Q: What surface of the target does this binder cover?

A: The target is a STAS domain-containing protein from Actinomycetes. The binder, a 92-residue minibinder, lays its first and fourth helices across a patch of loops and helices that mixes hydrophobic and charged side chains. Every structure and outcome here comes from computational prediction, with no binding measurements behind it.

Q: The target sequence is: MEVIAPSEDRILRITPTDDPPGLRLAGELDATRHGELSEALSSHVAEEGDVRLDLAGLTFIDLGALSLLTSFVESRGGALRLVLDNLSPAVGNLIETVGWERLPGLVQGQRGTS

The starting binder is: SFWKPILLKQAEWVFRFALDNVPEEKDRERLQKAYEDFVDKLNQGASAEEIEKAANKIMDVLREHSKLSPDQLDAVEETFEIFGEVWVALNQ

A model of the two together, with the target as the first chain:
Amino acid sequence: MEVIAPSEDRILRITPTDDPPGLRLAGELDATRHGELSEALSSHVAEEGDVRLDLAGLTFIDLGALSLLTSFVESRGGALRLVLDNLSPAVGNLIETVGWERLPGLVQGQRGTS
Amino acid sequence: SFWKPILLKQAEWVFRFALDNVPEEKDRERLQKAYEDFVDKLNQGASAEEIEKAANKIMDVLREHSKLSPDQLDAVEETFEIFGEVWVALNQ
């Protein structure tokens, strides 16, 4: 059957990663998912150092979610950086439009894995 | 400017999500009008305060008539606030 429920491909999935430690995000990260994101960050992200977010499967992120990430880094006193790996074109275009300078603590990481 | 379509897509996404969570048609029409006013203010080069007031009208409809939880309402409101800040900064 070709038809896959559209909600599954778009449902935010957050998976902790081990080597390197961090998170993998897939689907669409909209305003209804900010609590889930905040909880995952608090549960799995270290207080300092470079922590990787694998965004290869992330097809959408809203501005509030980007702000949540920067606020989370700020709450760690400036010792934490979130390294954003594998930005999709849509997410990358948004970040370039906002400007990395408006997202302190977030840095561009590796580009596409394949 | 070429950045405006990218940011307007963000506002449109939030608006569509919000609209889907307002069950009564008359309230969806009020939300639509509030959103149209918000977009008009953006295109007119309104001040940050004017944009904030327009967003607050959208939030008033959502708080009174939507199925959104308090946490979801806070997230939508924060998204509009950040949107307005970025829009004004880029429109400099």

With that design as the reference, meaning the best so far, what does changing binder glutamine 10 to serine do?

A: It is predicted to diminish binding. Gln10, on helix 1, hydrogen bonds to the backbone of target Ile61 and Leu63 and rests against Asp62, Leu63 and Leu94. Serine is probably too short to reach that backbone, but the variant cannot be placed reliably on the target, so its contacts are unknown.

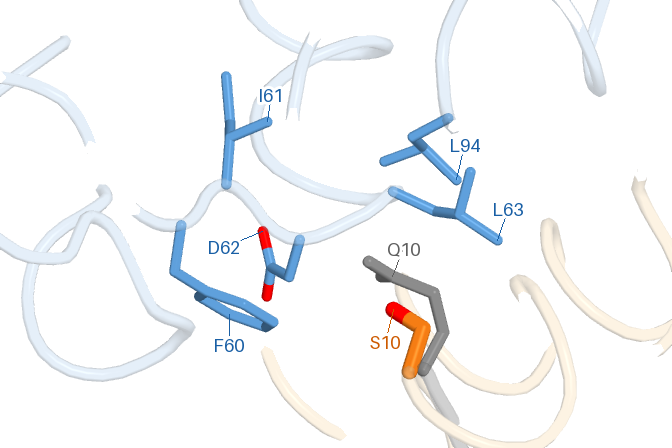
Glutamine 10 to serine, overlaid on the reference pose near target Ile61, Asp62 and Leu63, with the old side chain gray, the new one orange and target residues blue. Here and below, any dashes link polar atoms that lie close in one sampled model; the discussion ignores those that don't recur across predictions.

Q: What about isoleucine 82 to tyrosine, on binder helix 4?

A: Predicted affinity falls. Ile82 lies against target Ser67, whereas the tyrosine variant has no dependable bound arrangement. A large aromatic ring may not fit here, though there are no contacts to confirm that.

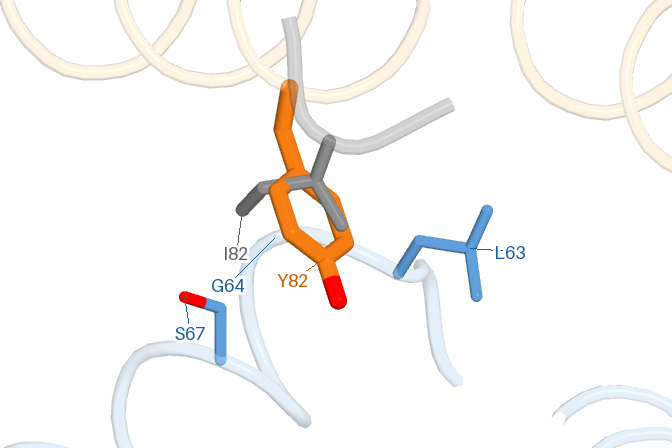
Isoleucine 82 to tyrosine, beside target Leu63, Gly64 and Ser67.

Q: And tryptophan 13 to arginine, on helix 1?

A: Predicted binding is much stronger, and this variant becomes the reference. Trp13 leans on target Phe60. Arginine keeps that contact and adds salt bridges to target Glu28 and Asp30, while binder Ile82 picks up target Leu63. Arginine seems to suit both features of these loops, offering a hydrocarbon stem to the aromatic ring and a positive tip to the acids.

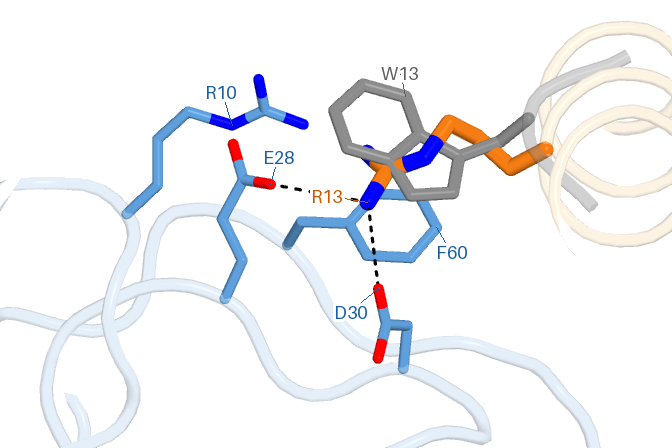
Tryptophan 13 to arginine, with target Arg10, Glu28, Asp30 and Phe60.

Q: How does tryptophan 3 to lysine fare?

A: It is predicted to boost binding, so the reference now carries Lys3 and Arg13. Near the start of helix 1, tryptophan only grazes target Thr97, while lysine settles against it. Binder Thr79 gains target Leu63, and binder Val86 gains target Thr97 and Arg102, although binder Ile6 and Phe83 lose their packing with Thr97 and Leu63, respectively. The benefit may come from this resettling, or from placing a positive charge near target Glu96.

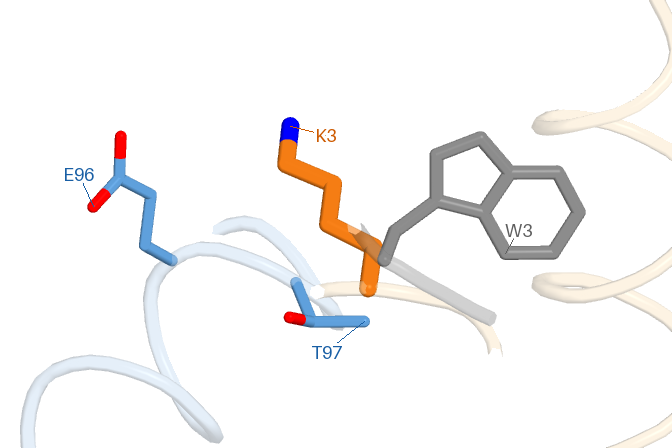
Tryptophan 3 to lysine, next to target Glu96 and Thr97.

Q: What happens with glutamine 10 to methionine?

A: Predicted affinity falls sharply. Methionine fits against target Phe60, Asp62, Leu63 and Leu94, but the backbone hydrogen bonds disappear, as does the salt bridge from binder Arg13 to target Asp30. Filling the space is apparently not enough without an amide to pair with the target's backbone.

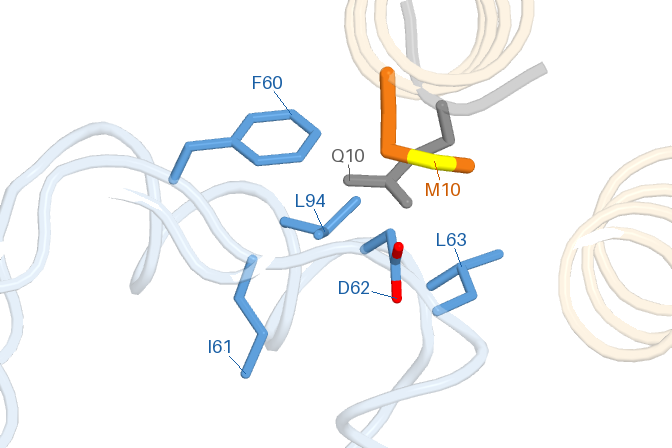
Glutamine 10 to methionine, among target Phe60, Ile61, Asp62, Leu63 and Leu94.

Q: What does alanine 75 to methionine do on helix 4?

A: It is predicted to be neutral, and alanine stays. Ala75 hardly reaches target His34, while methionine contacts both His34 and Gly64. However, binder Glu78 and Ile82 lose target Ser67 and Leu63, respectively, and binder Thr79 loses its hydrogen bond to the Gly64 backbone. The gains and losses may cancel.

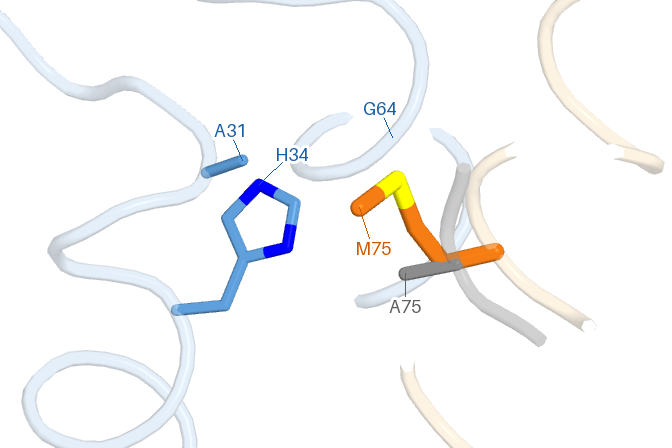
Alanine 75 to methionine, near target Ala31, His34 and Gly64.

Q: And phenylalanine 2 to tyrosine?

A: Predicted binding is about the same, so Phe2 remains. Both rings rest on target Asn93, and the tyrosine adds a hydrogen bond to target Glu96. Such a bond may earn little at the end of a helix, where water can probably satisfy both partners.

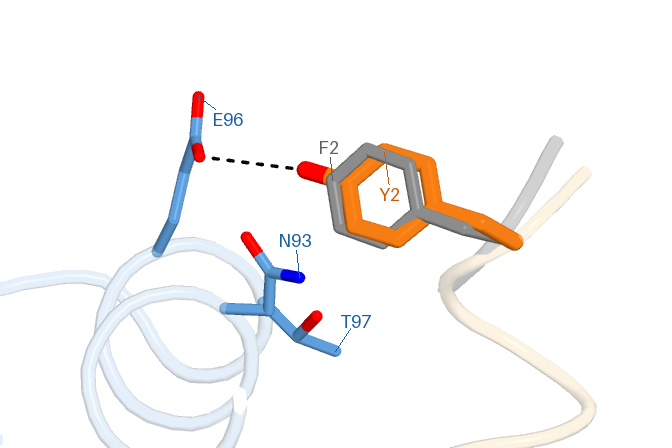
Phenylalanine 2 to tyrosine, with target Asn93, Glu96 and Thr97.

Q: How about isoleucine 6 to valine?

A: Predicted affinity holds steady, and the reference is unchanged. Valine is one carbon smaller but still meets target Asn93 and Leu94 from helix 1, and binder Phe2 gains a contact with target Glu96. The extra carbon appears dispensable.

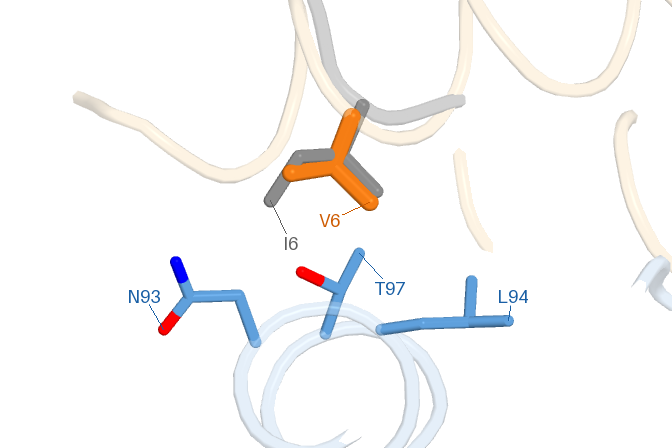
Isoleucine 6 to valine, facing target Asn93, Leu94 and Thr97.

Q: What follows from glutamine 10 to aspartate?

A: This substitution is strongly disfavored by the calculation. Aspartate still touches target Asp62 and Leu63 and bonds to the Leu63 backbone, but gives up the Ile61 hydrogen bond and the Leu94 contact. Binder Phe83 regains Leu63. Aspartate is shorter than glutamine, cannot donate a side-chain hydrogen bond and brings a negative charge beside Asp62, any of which could contribute.

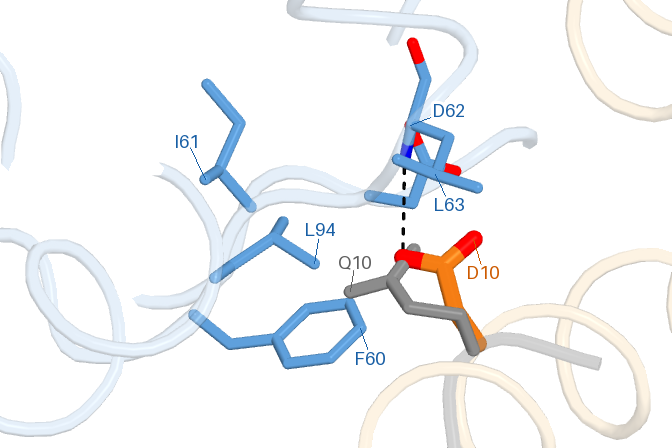
Glutamine 10 to aspartate, alongside target Ile61, Asp62, Leu63 and Leu94.

Q: What about alanine 75 to tyrosine?

A: Predicted binding is weaker. Where alanine just brushes target His34, the ring lies against His34 and Leu68, and binder Phe2 also reaches target Glu96. These added contacts do not explain the decline, but they show that touching more of the target need not help.

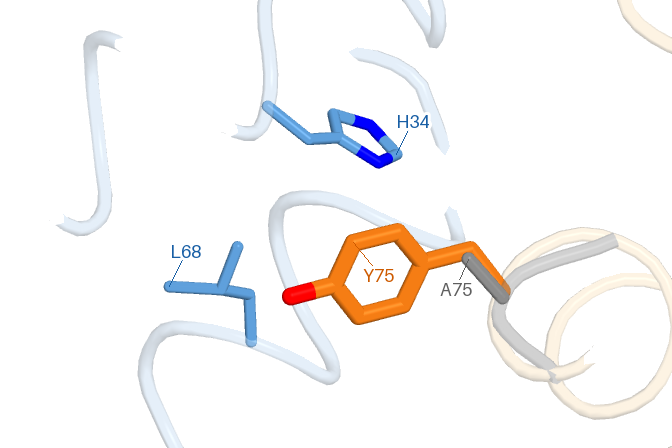
Alanine 75 to tyrosine, beside target His34 and Leu68.

Q: How does phenylalanine 2 to tryptophan compare with the reference?

A: It is predicted to be neutral and is not carried forward. The larger ring keeps target Asn93 and extends to Glu96, but extra coverage at this end of helix 1 seems to count for little.

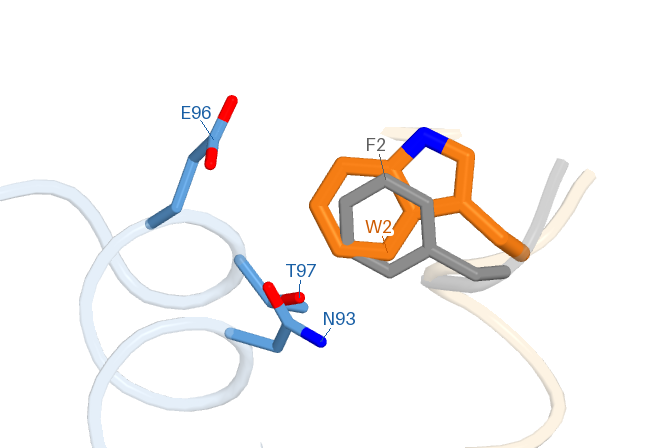
Phenylalanine 2 to tryptophan, near target Asn93, Glu96 and Thr97.

Q: And phenylalanine 2 to glutamine?

A: Predicted affinity is essentially unchanged, and Phe2 stays. Glutamine lets go of target Asn93 and forms no lasting contact in its place. Together with the tyrosine and tryptophan variants, this suggests that binder position 2 contributes little.

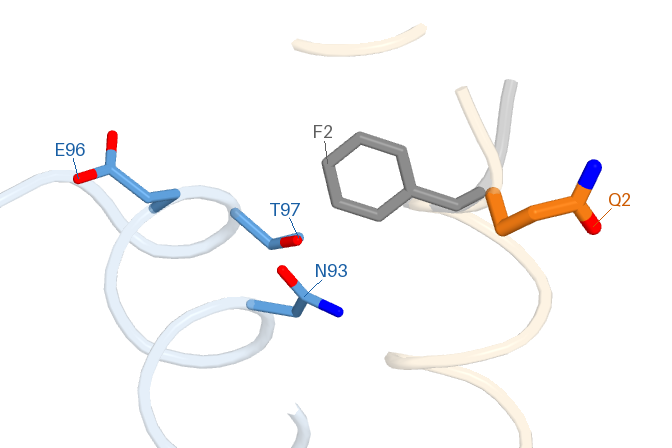
Phenylalanine 2 to glutamine, shown with target Asn93, Glu96 and Thr97.

Q: What is the effect of lysine 3 to isoleucine?

A: It is predicted to diminish binding greatly. Isoleucine contacts target Thr97 as lysine does, but helix 4 engages differently. Binder Thr79 loses target Leu63 and its hydrogen bond to Gly64, and binder Glu78 loses target Ser67. Binder Ile82 and Phe83 take up Ser67 and Leu63 instead. Replacing a flexible, charged side chain with a branched hydrophobic one may alter how the whole binder sits.

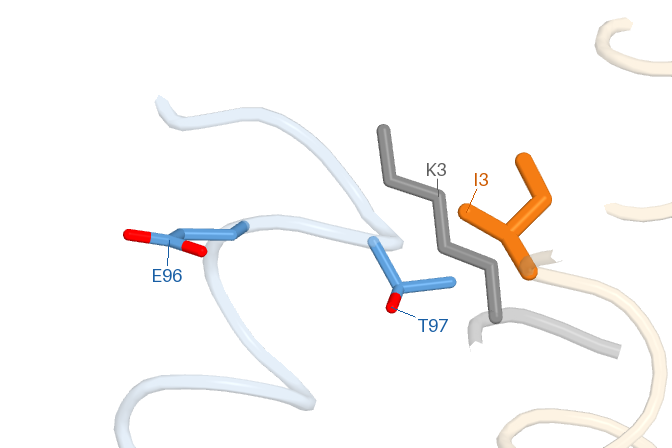
Lysine 3 to isoleucine, next to target Glu96 and Thr97.

Q: What about alanine 75 to serine?

A: The variant is disfavored by the calculation. Serine, like alanine, scarcely meets target His34, so the local contacts offer no explanation. Farther along the helix, binder Thr79 and Val86 lose target Leu63 and Arg102, respectively, while binder Ile82 and Phe83 gain target Ser67 and Leu63. Serine's lower tendency to form a helix might play a part.

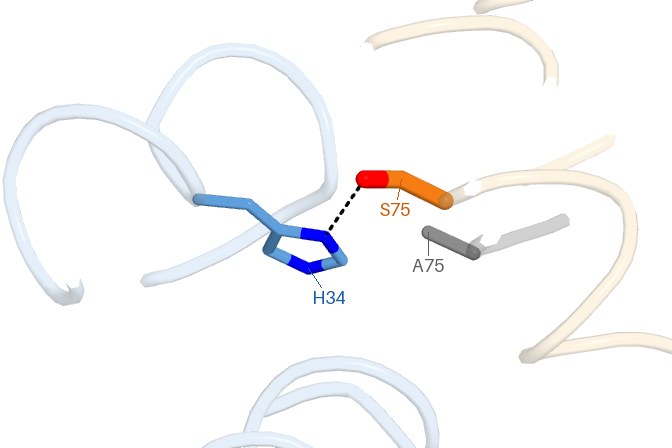
Alanine 75 to serine, opposite target His34.

Q: How does lysine 3 to aspartate turn out?

A: It is predicted to be deleterious. Aspartate makes only glancing contact with target Thr97. Binder Val86 loses target Thr97 and Arg102, and binder Thr79 loses target Leu63, although binder Ile82, Phe83 and Leu90 gain contacts. Repulsion from target Glu96 is plausible, but charge cannot be the whole story, since uncharged isoleucine fares worse still.

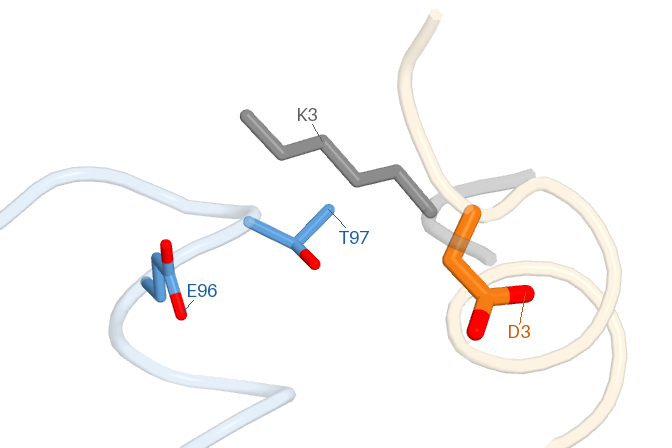
Lysine 3 to aspartate, with target Glu96 and Thr97.

Q: What does arginine 13 to lysine do?

A: Predicted binding is far weaker. Lysine stays against target Phe60 but bridges to neither Glu28 nor Asp30. New contacts from binder Ile82 and Phe83 to target Ser67 and Leu63 do not compensate. Positive charge alone seems insufficient, probably because arginine's broad guanidinium group can span both acids in a way that lysine's single amine cannot.

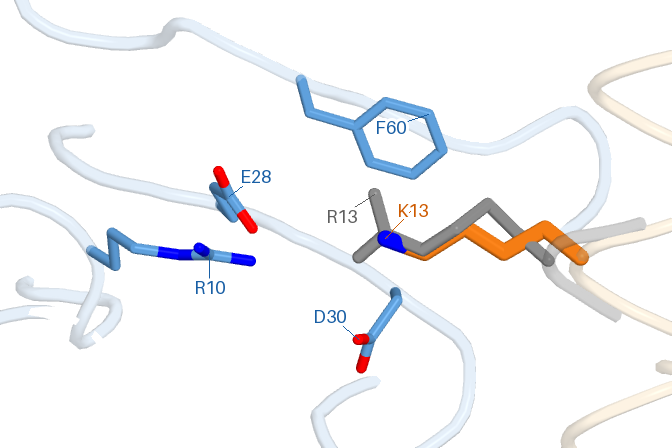
Arginine 13 to lysine, among target Arg10, Glu28, Asp30 and Phe60.

Q: And arginine 13 to methionine?

A: Predicted affinity falls steeply. Methionine preserves the contact with target Phe60 but cannot form salt bridges. On helix 4, binder Ala75 and Phe83 gain contacts while Thr79 and Val86 lose some. Every residue tried at position 13 touches Phe60, so the salt bridges are the likely source of arginine's advantage.

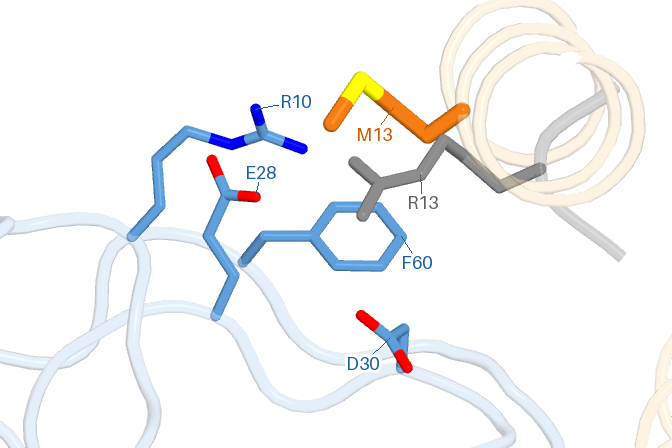
Arginine 13 to methionine, near target Arg10, Glu28, Asp30 and Phe60.

Q: What comes of alanine 89 to glutamate, on helix 4?

A: The substitution is predicted to be neutral, so Ala89 remains. Alanine only skims target Arg102, whereas glutamate forms a salt bridge with it, and binder Glu85 now does too. But the new side chain also sits close to target Glu101, and that repulsion may offset the attraction.

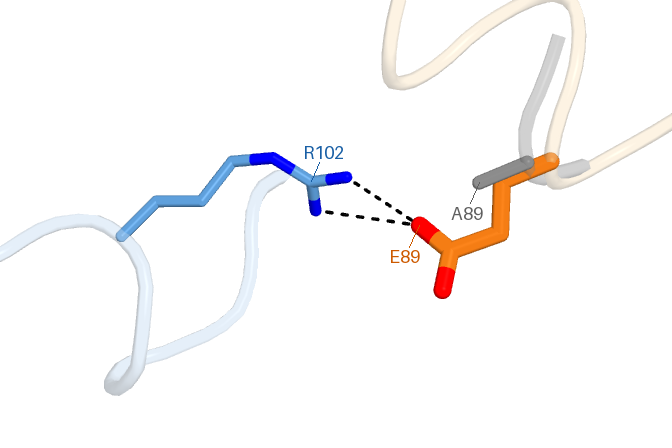
Alanine 89 to glutamate, facing target Arg102.

Q: How about phenylalanine 83 to isoleucine?

A: It is predicted to be beneficial, and the variant becomes the reference. Phe83 has only marginal contact with target Leu63, while isoleucine nestles against it. Binder Phe2 gains target Glu96, and binder Glu78 loses its packing with target Ser67. A compact aliphatic side chain may fit beside this leucine better than a flat ring.

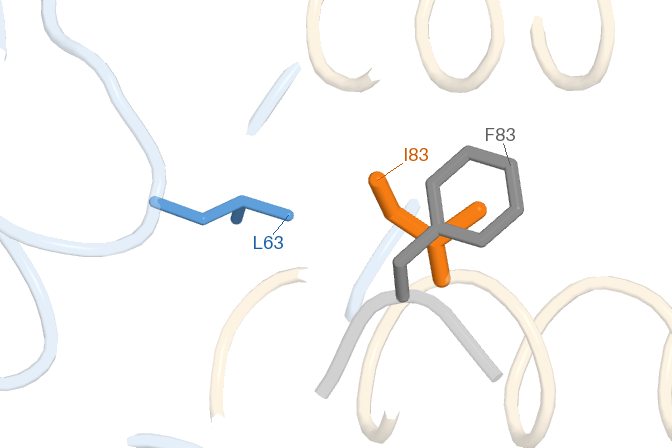
Phenylalanine 83 to isoleucine, beside target Leu63.

Q: Which design ranks highest overall?

A: The variant combining tryptophan 13 to arginine, tryptophan 3 to lysine and phenylalanine 83 to isoleucine. Its predicted binding is much stronger than that of the starting design, and its interface is modelled with confidence.

Its sequence is: SFKKPILLKQAERVFRFALDNVPEEKDRERLQKAYEDFVDKLNQGASAEEIEKAANKIMDVLREHSKLSPDQLDAVEETFEIIGEVWVALNQ

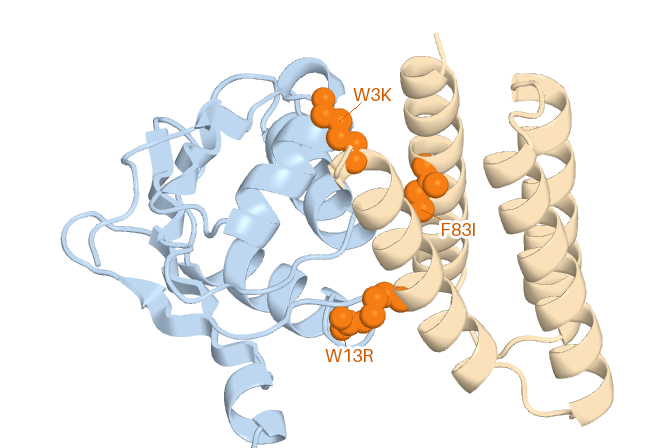
The whole final complex, with the target pale blue, the binder pale orange and the side chains that differ from the start as orange spheres.

Q: What does this target want from a binder?

A: The predictions favor two polar anchors on helix 1: glutamine at position 10, bonding to the backbone of target Ile61 and Leu63, and arginine at 13, bridging target Glu28 and Asp30 while resting on Phe60. They also favor lysine at 3, beside target Glu96 and Thr97, and isoleucine at 83, against target Leu63. In the modelled complex, binder Thr79 and Ile82 help cover that leucine and binder Val86 meets target Thr97, Val98 and Arg102, though positions 79 and 86 are untested.

The calculation disfavors replacing either anchor, even with something of similar size or charge. It also argues against isoleucine or aspartate at 3, tyrosine at 82, and tyrosine or serine at 75. Position 2 appears permissive, and valine at 6, methionine at 75 and glutamate at 89 are tolerated without a predicted gain.